# Side-chain swaps in a minibinder against a bacterial MoaD/ThiS family protein

The target was a bacterial MoaD/ThiS family protein.

Target sequence: MISDHSPLGFLQTLRGKIAMKIEIEFIGFPVIYDLFPEGRHPYSFPGNSIPQLVEDLIVRYGQRLEEALRETGTKRMDPTILVRINGKFISKEEIAGWELGEGDQLTFLKLLAGG

Starting binder sequence: SKERRMARVILRRAKRALEKIKKNKNMTEEELEFNIKTFRKLYEIMKEMEEEEKASEDGGSEESKIILALYAEILKALERLFRLLRRQRREARQ

In silico complex, binder last:
Amino acid sequence: MISDHSPLGFLQTLRGKIAMKIEIEFIGFPVIYDLFPEGRHPYSFPGNSIPQLVEDLIVRYGQRLEEALRETGTKRMDPTILVRINGKFISKEEIAGWELGEGDQLTFLKLLAGG
Amino acid sequence: SKERRMARVILRRAKRALEKIKKNKNMTEEELEFNIKTFRKLYEIMKEMEEEEKASEDGGSEESKIILALYAEILKALERLFRLLRRQRREARQ
């Protein structure tokens, strides 16, 4: 199947099928603690964006993840959630367009009781 | 700056969180323990943010210092409440 060893062209052809491998963490989400206990968790999903990650989480884990991460009645992320990537907070405006990379550390934070 | 705007959002949210915690008279011991663990992680994150600001040419900000002090105060209050609840449960078993 792959006789000419053109790895860049091969990866570009399969880009939508290559799993992105990152680490995720949830801070302040008691409802999903049994699914994602304290600490970083390796996670693989098809895609490279935060919305694609959120969609994959919801598809895989169901309504509890949807209720944890999405604004009620919409497909938007809950606006009270902060996102931190590799030690830096990113703004709500940056979330939809952010391109994740292999090995990124992404944290979803919900500030307690203020959220 | 972008960092200052984020610090102000975090500060406002932290103040609201503290007020809601103080008013929540139905918090279980398990919920309180979870909140303490969560606020410890948040404190570590805010401390990292403050250290990064100090390393910049602009130096640290008063807002970052205020956020750290507020989170330390929240942790102290939560830990005190947790110790009080555990003492009440031990005394009730006697």
């Amino acid at each position: 199947m792959i006789s000419d060893h053109s790895p860049l062209g091969f990866l570009q052809t399969l880009r939508g099928k290559i799993a992105m491998k990152i680490e995720i963490e949830f801070i302040g989400f008691p409802v999903i603690y049994d699914l994602f206990p304290e600490g970083r968790h390796p996670y693989s999903f098809p895609g490279n964006s935060i919305p694609q990650l959120v969609e994959d989480l919801i598809v895989r884990y169901g309504q509890r993840l949807e209720e944890a991460l999405r604004e009620t009645g919409t497909k938007r992320m809950d606006p009270t959630i902060l996102v931190r990537i590799n030690g830096k907070f990113i703004s709500k405006e940056e979330i939809a367009g952010w391109e994740l990379g292999e090995g990124d550390q992404l944290t979803f934070l919900k500030l307690l009781a203020g959220g | 700056s972008k960092e200052r705007r984020m610090a102000r959002v975090i500060l406002r949210r932290a103040k609201r969180a503290l007020e809601k915690i103080k008013k929540n008279k139905n918090m279980t011991e398990e919920e309180l323990e979870f909140n303490i663990k969560t606020f410890r992680k948040l404190y570590e994150i805010m401390k990292e943010m403050e250290e990064e600001e100090k390393a910049s040419e602009d130096g640290g900000s008063e807002e970052s210092k205020i956020i750290l002090a507020l989170y330390a105060e929240i942790l102290k209050a939560l830990e005190r409440l947790f110790r009080l609840l555990r003492r009440q449960r031990r005394e009730a078993r006697q």

Every structure and every effect on binding described here was predicted computationally rather than measured.

## Contacts around target Phe89 and Leu112

The first design changed binder methionine 6 to phenylalanine and phenylalanine 39 to lysine. The original residues lay against target Phe89 and Leu112, respectively. For binding, the pair was predicted to be detrimental. The binder shifted, bringing Phe6 against target Pro79, Thr80 and Lys92, while Lys39 found no stable partner. The starting sequence remained the working design, the base for further swaps.

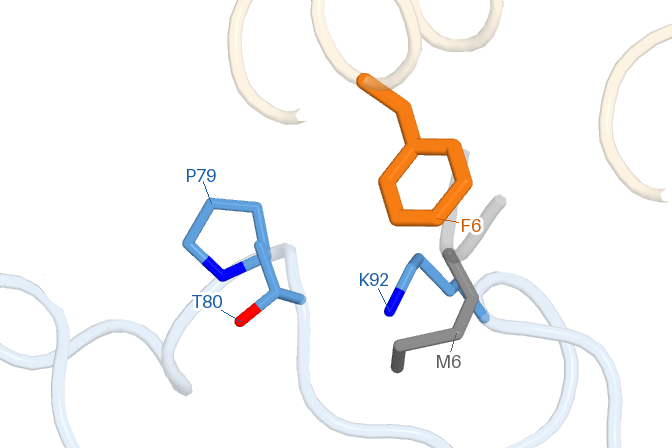
Methionine 6 to phenylalanine near target Pro79, Thr80 and Lys92, with the old binder overlaid on the new pose (old side chain gray, new orange, target blue). Dashes in these pictures mark polar contacts in a single prediction; some don't hold up in repeat predictions, and the text doesn't count them.

The second design changed arginine 16 to aspartate and methionine 49 to lysine. Arg16 had grazed target Ala113, and Met49 had rested on target Phe89. The net prediction was poorer binding. Neither new residue held a contact, and losing nonpolar cover on Phe89 may have contributed.

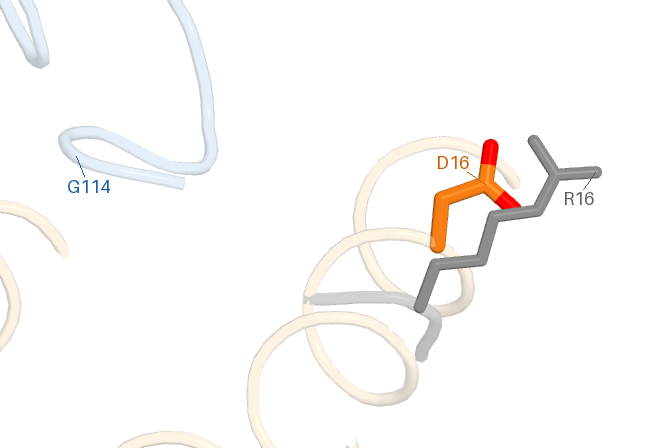
Arginine 16 to aspartate, with target Gly114.

Next came alanine 17 to tyrosine and asparagine 35 to leucine. Both originals touched target Leu112, and Ala17 also met target Ala113. Following these swaps, the binder was expected to bind far less tightly. It could not be placed reliably, perhaps because tyrosine was too large for the space.

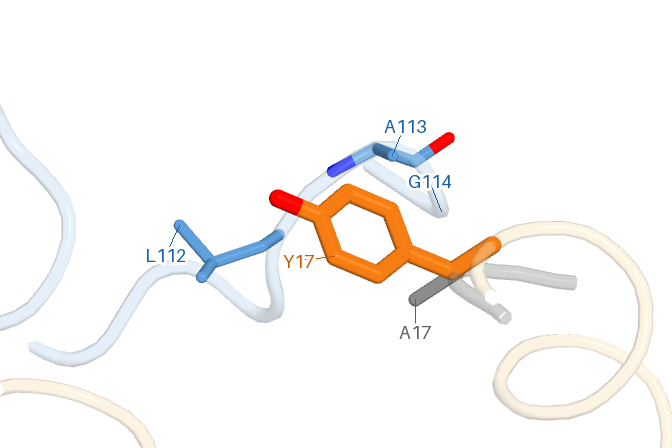
Alanine 17 to tyrosine, overlaid on the earlier pose, with target Leu112, Ala113 and Gly114.

The fourth design combined isoleucine 36 to valine, at a position without a lasting contact, and methionine 49 to glutamate, over target Phe89. The modelled effect on binding was detrimental. Val36 stayed unengaged and Glu49 only brushed target Arg84, Gly87 and Phe89, suggesting that neither charge replaced methionine well.

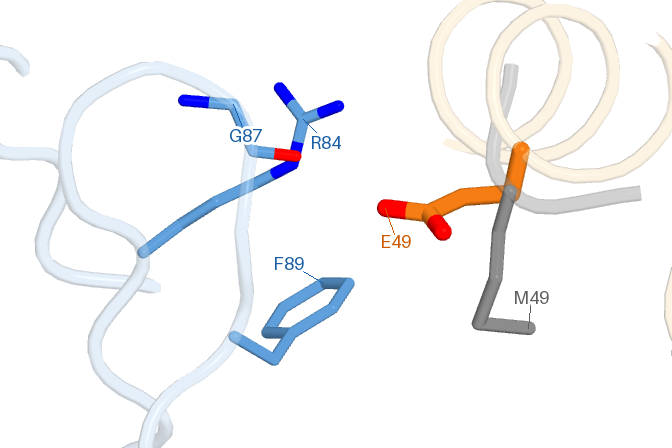
Methionine 49 to glutamate, with target Arg84, Gly87 and Phe89.

Isoleucine 10 to lysine was paired with glutamate 52 to glycine. Ile10 had nestled against target Leu82 and Phe89, whereas Glu52 skimmed target Gly87 and Lys88. The computed result was much poorer binding. No dependable pose emerged; burying a charge or loosening the helix with glycine could each have been responsible.

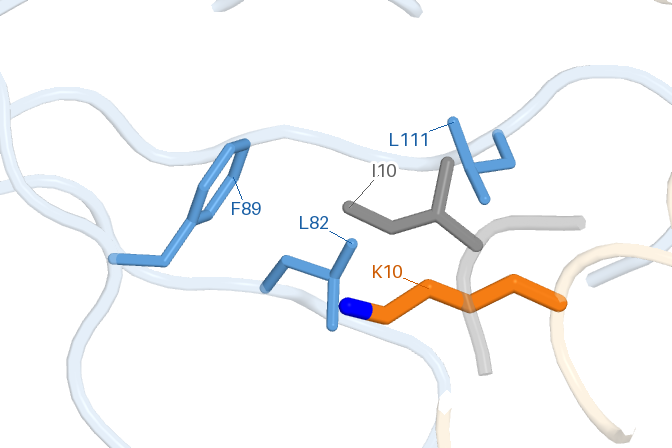
Isoleucine 10 to lysine, overlaid on the earlier pose, with target Leu82, Phe89 and Leu111.

## The target's Pro30 loop and neighbouring strands

The sixth design changed arginine 16 to asparagine, phenylalanine 34 to valine and methionine 46 to tryptophan. On the target, Arg16 had grazed Ala113, Phe34 had covered Gly28, Phe29, Pro30 and Tyr33, and Met46 had met Phe89. Afterwards, the binder was predicted to bind less tightly. Asn16 was unengaged, Val34 reached only Pro30 and Trp46 scarcely met Phe89, so thinner packing was a possible cause.

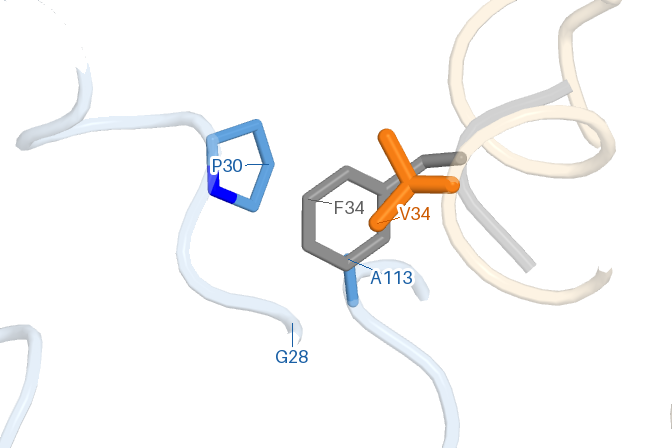
Phenylalanine 34 to valine, with the old binder overlaid on the new pose beside target Gly28, Pro30 and Ala113.

Phenylalanine 34 to asparagine and asparagine 35 to lysine then altered the residues facing the target's Pro30 loop and Leu112. For binding, this was predicted to be strongly detrimental. Without a trustworthy pose, there were no contacts to explain the loss.

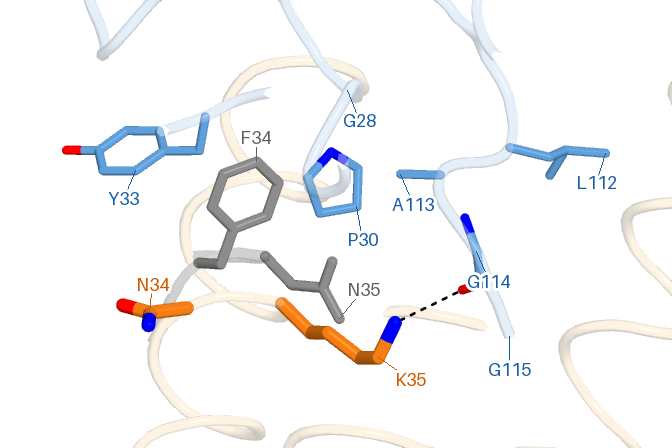
Phenylalanine 34 to asparagine and asparagine 35 to lysine, with target Pro30, Tyr33 and Leu112.

The eighth design changed phenylalanine 34 to tyrosine at the same loop, glutamate 48 to proline and methionine 49 to glutamine. Glu48 had formed a salt bridge with target Arg84, and Met49 had covered target Phe89. The overall prediction was much poorer binding. Tyr34 hydrogen-bonded to the backbone of target Gly28 and Phe29, but the bridge vanished and Gln49 made only glancing contacts. Proline may also have distorted the second helix.

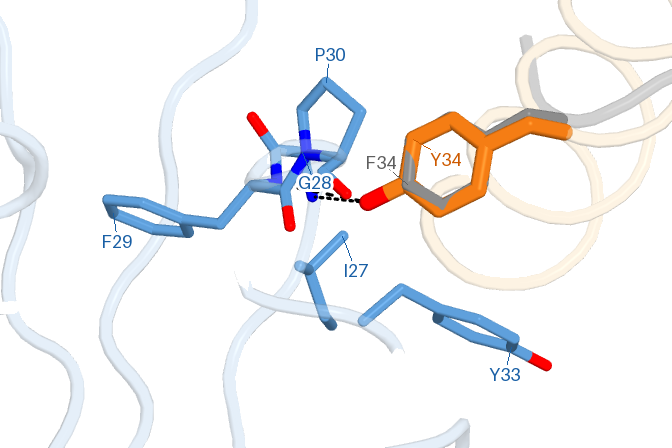
Phenylalanine 34 to tyrosine, with target Gly28, Phe29, Pro30 and Tyr33.

Phenylalanine 34 to lysine and glutamate 48 to arginine again replaced the partners of the target's Pro30 loop and Arg84. With these swaps, the binder was expected to hold far less tightly. Its placement was uncertain, although repulsion between Arg48 and target Arg84 was a plausible factor.

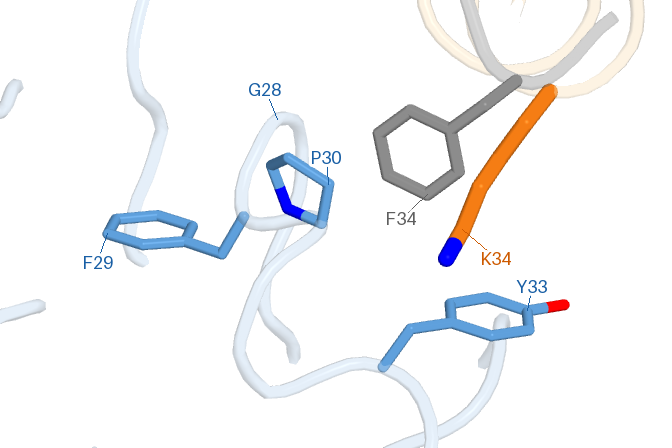
Phenylalanine 34 to lysine, overlaid on the earlier pose, with target Gly28, Phe29, Pro30 and Tyr33.

The tenth design changed methionine 6 to phenylalanine, isoleucine 10 to tryptophan and threonine 38 to glutamate. Met6 and Ile10 had shared target Phe89, while Thr38 touched target Ile27 and Leu112. The combination was computed to be highly detrimental to binding. No reliable complex resulted, possibly because the larger rings crowded Phe89 or the charge faced nonpolar surface.

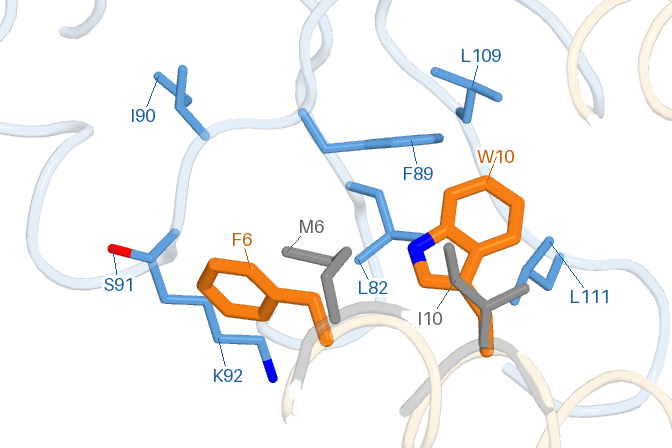
Isoleucine 10 to tryptophan and methionine 6 to phenylalanine, overlaid on the earlier pose, with target Leu82 and Phe89.

Arginine 16 to aspartate, near target Ala113, was then combined with phenylalanine 34 to aspartate, on the target's Pro30 loop. The predicted result was greatly improved binding, and both swaps entered the working design. Asp16 had no stable partner and Asp34 barely reached Pro30. Binder Thr38 gained target Gly28, and binder Phe39 moved from target Leu112 to Leu111. These contacts did not explain so large a gain, and neither swap was tested alone.

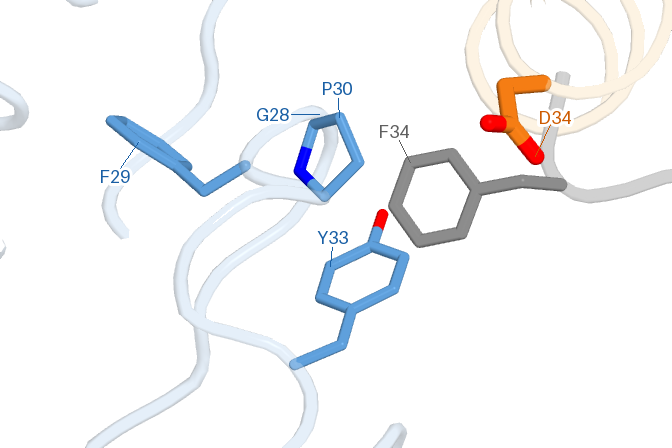
Phenylalanine 34 to aspartate, with target Gly28, Phe29, Pro30 and Tyr33.

## The target's Pro79 loop and nonpolar face

The twelfth design changed methionine 6 to glutamine and asparagine 35 to glutamine, at contacts with target Phe89 and Leu112. Following the swaps, much weaker binding was expected. Gln6 kept Phe89 and hydrogen-bonded to the backbone of target Ile90, while Gln35 only skirted target Leu111 and Ala113. The new bond may not have repaid the cost of removing water from an amide.

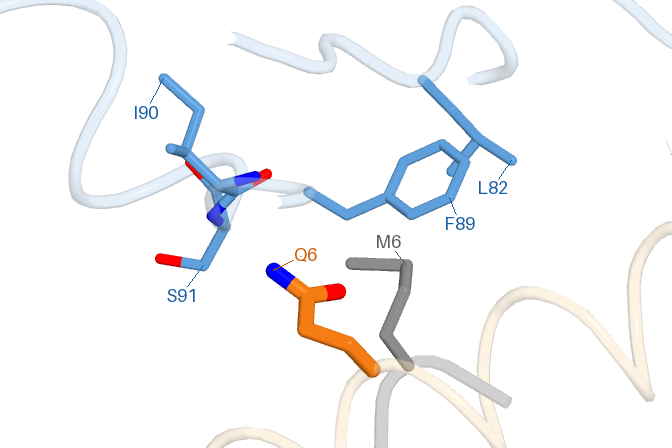
Methionine 6 to glutamine, with target Leu82, Phe89, Ile90 and Ser91.

Valine 9 to arginine came with arginine 13 to isoleucine. Val9 had lacked a steady partner, whereas Arg13 had hydrogen-bonded to the backbone of target Pro79 and Thr80. For binding, the pair was predicted to be beneficial, and both were carried forward. Arg9 took over the bond to Pro79, and Ile13 settled against target Thr80 and Leu111. Moving the arginine by one helical turn apparently preserved a polar anchor while making room for nonpolar packing.

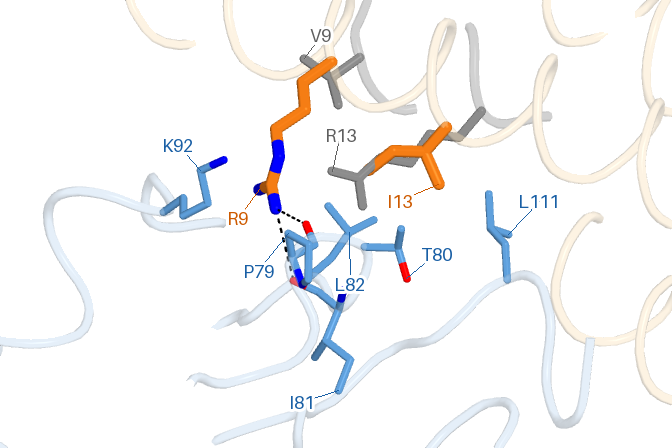
Arginine 13 to isoleucine and valine 9 to arginine, with target Pro79, Thr80 and Leu111.

The fourteenth design changed arginine 9 to serine and glutamate 48 to arginine. Arg9 had bonded to target Pro79, while Glu48 by then only grazed target Arg84. The computed outcome was far poorer binding. No pose was convincing; serine was probably too short to reach the loop, and Arg48 may have repelled Arg84.

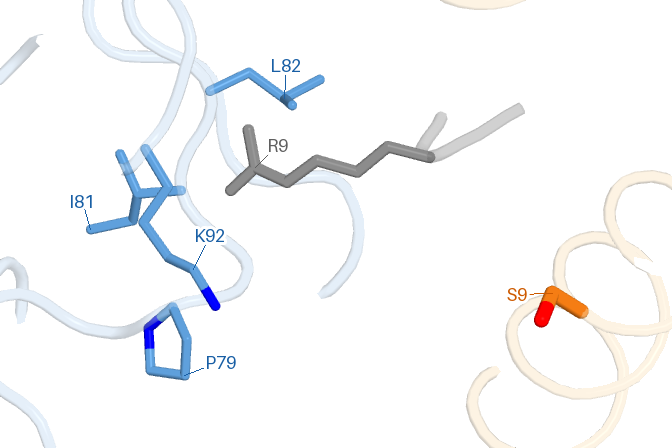
Arginine 9 to serine, overlaid on the earlier pose, with target Pro79, Ile81 and Lys92.

Isoleucine 10 to phenylalanine, isoleucine 13 to arginine and phenylalanine 39 to valine followed. On the target, Ile10 had touched Leu82 and Phe89, Ile13 had met Thr80 and Leu111, and Phe39 had shared Leu111. The resulting binder was predicted to bind much less tightly. It had no dependable placement, perhaps because the swaps together spoiled the nonpolar fit.

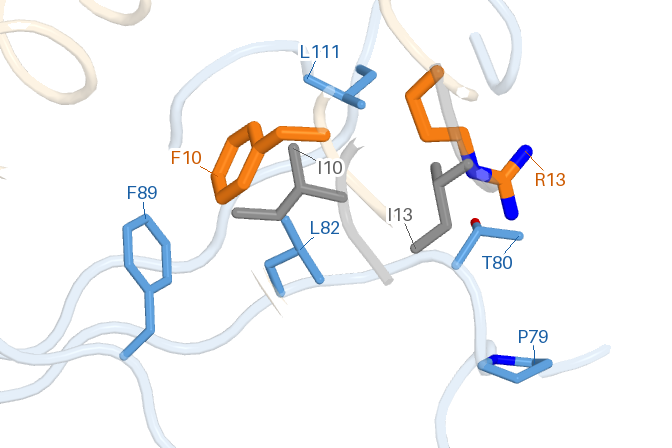
Isoleucine 13 to arginine and isoleucine 10 to phenylalanine, with target Thr80, Leu82, Phe89 and Leu111.

The sixteenth design changed phenylalanine 39 to tryptophan and leucine 42 to isoleucine. Both originals touched target Leu111, and Leu42 also met target Leu82, Phe89 and Leu109. For modelled binding, the swaps were severely detrimental. No reliable pose was found although both positions stayed hydrophobic, which suggested that shape mattered here.

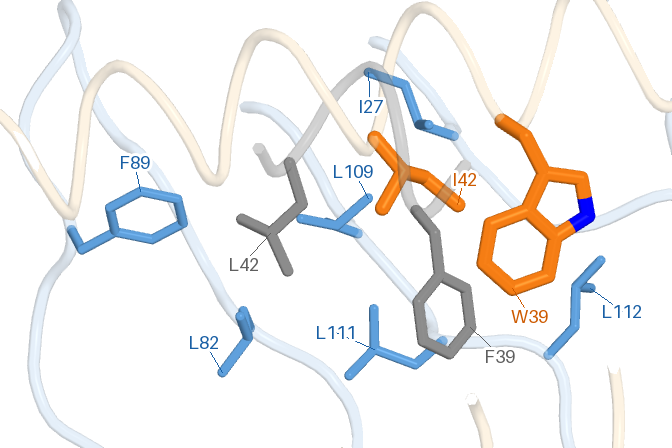
Leucine 42 to isoleucine and phenylalanine 39 to tryptophan, with target Leu82, Phe89, Leu109 and Leu111.

Arginine 9 to serine, at the bond to target Pro79, was next paired with lysine 41 to methionine. Lys41 had lain along target Ile27 and formed a salt bridge with target Glu38. The net prediction was much poorer binding. Met41 retained Ile27, but both polar links disappeared, and extra packing elsewhere apparently failed to compensate.

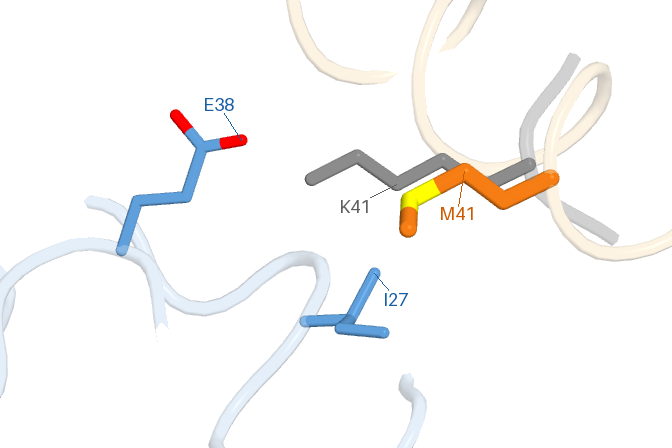
Lysine 41 to methionine, with target Ile27 and Glu38.

The eighteenth design changed arginine 9 to glutamine and lysine 20 to tryptophan, replacing partners of target Pro79 and Leu112. After these swaps, the binder was expected to bind far more weakly. Gln9 merely brushed target Lys92 and Trp20 held no contact, so either lost interaction could have mattered.

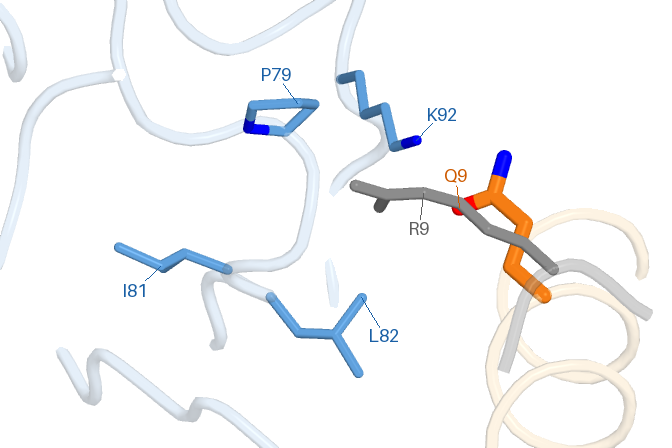
Arginine 9 to glutamine, with target Pro79, Ile81 and Lys92.

The nineteenth design changed arginine 5 to alanine, methionine 6 to isoleucine and isoleucine 13 to leucine. Arg5 had been unengaged, Met6 had touched target Phe89, and Ile13 had met target Thr80 and Leu111. The set was predicted to benefit binding and joined the working design. Ala5 remained free, Ile6 contacted target Phe89 and Ile90, and Leu13 lay against target Thr80 and Leu82. Binder Asn35 also gained a hydrogen bond to the backbone of target Ala113. A closer fit seemed plausible, though no single swap could be credited.

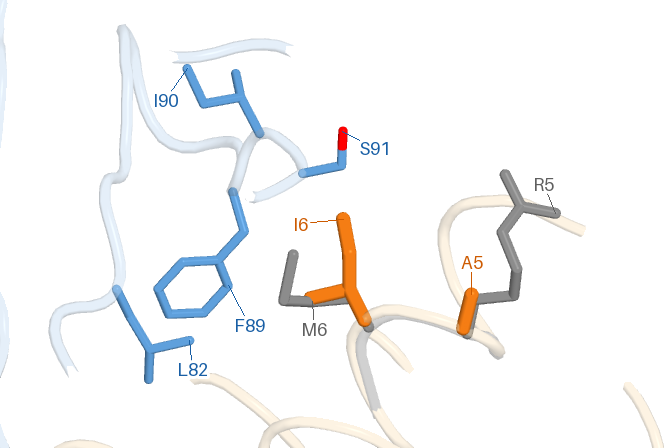
Methionine 6 to isoleucine and arginine 5 to alanine, with target Leu82, Phe89, Ile90 and Ser91.

## The interface as a whole

The nineteenth design was the best overall, with a confidently modelled interface and far better predicted binding than the start. It carried the new residues Ala5, Ile6, Arg9, Leu13, Asp16 and Asp34.

Final binder sequence: SKERAIARRILRLAKDALEKIKKNKNMTEEELEDNIKTFRKLYEIMKEMEEEEKASEDGGSEESKIILALYAEILKALERLFRLLRRQRREARQ

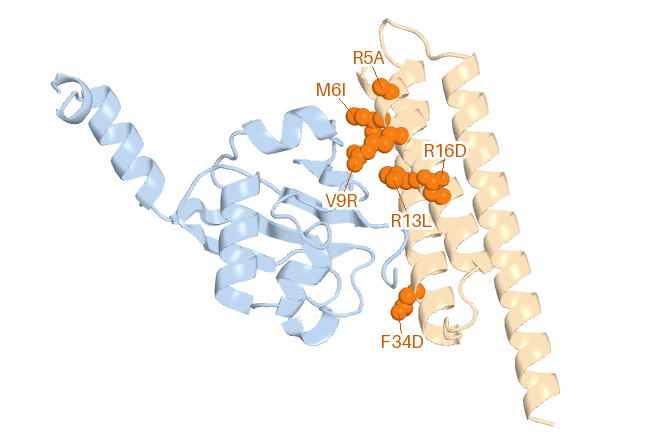
The final complex, with the target pale blue, the binder pale orange and side chains differing from the start as orange spheres.

The predictions favored closely fitted nonpolar side chains over target Leu82, Phe89, Leu109 and Leu111, supplied by binder Ile6, Ile10, Leu13, Phe39, Leu42, Ile45 and Met49 alongside the small Thr38. Around this core they favored long, charged side chains, notably binder Arg9 reaching the backbone of target Pro79 and Ile81, and binder Lys41 pairing with target Glu38. Aspartates at binder positions 16 and 34 were favored together despite making little contact.

Because swaps always came in groups, the cautions remained inferences. The predictions argued against aromatic rings at binder positions 6, 10 and 17, charges at 10, 38, 39 and 49, proline or arginine at 48, and shorter polar replacements for Arg9.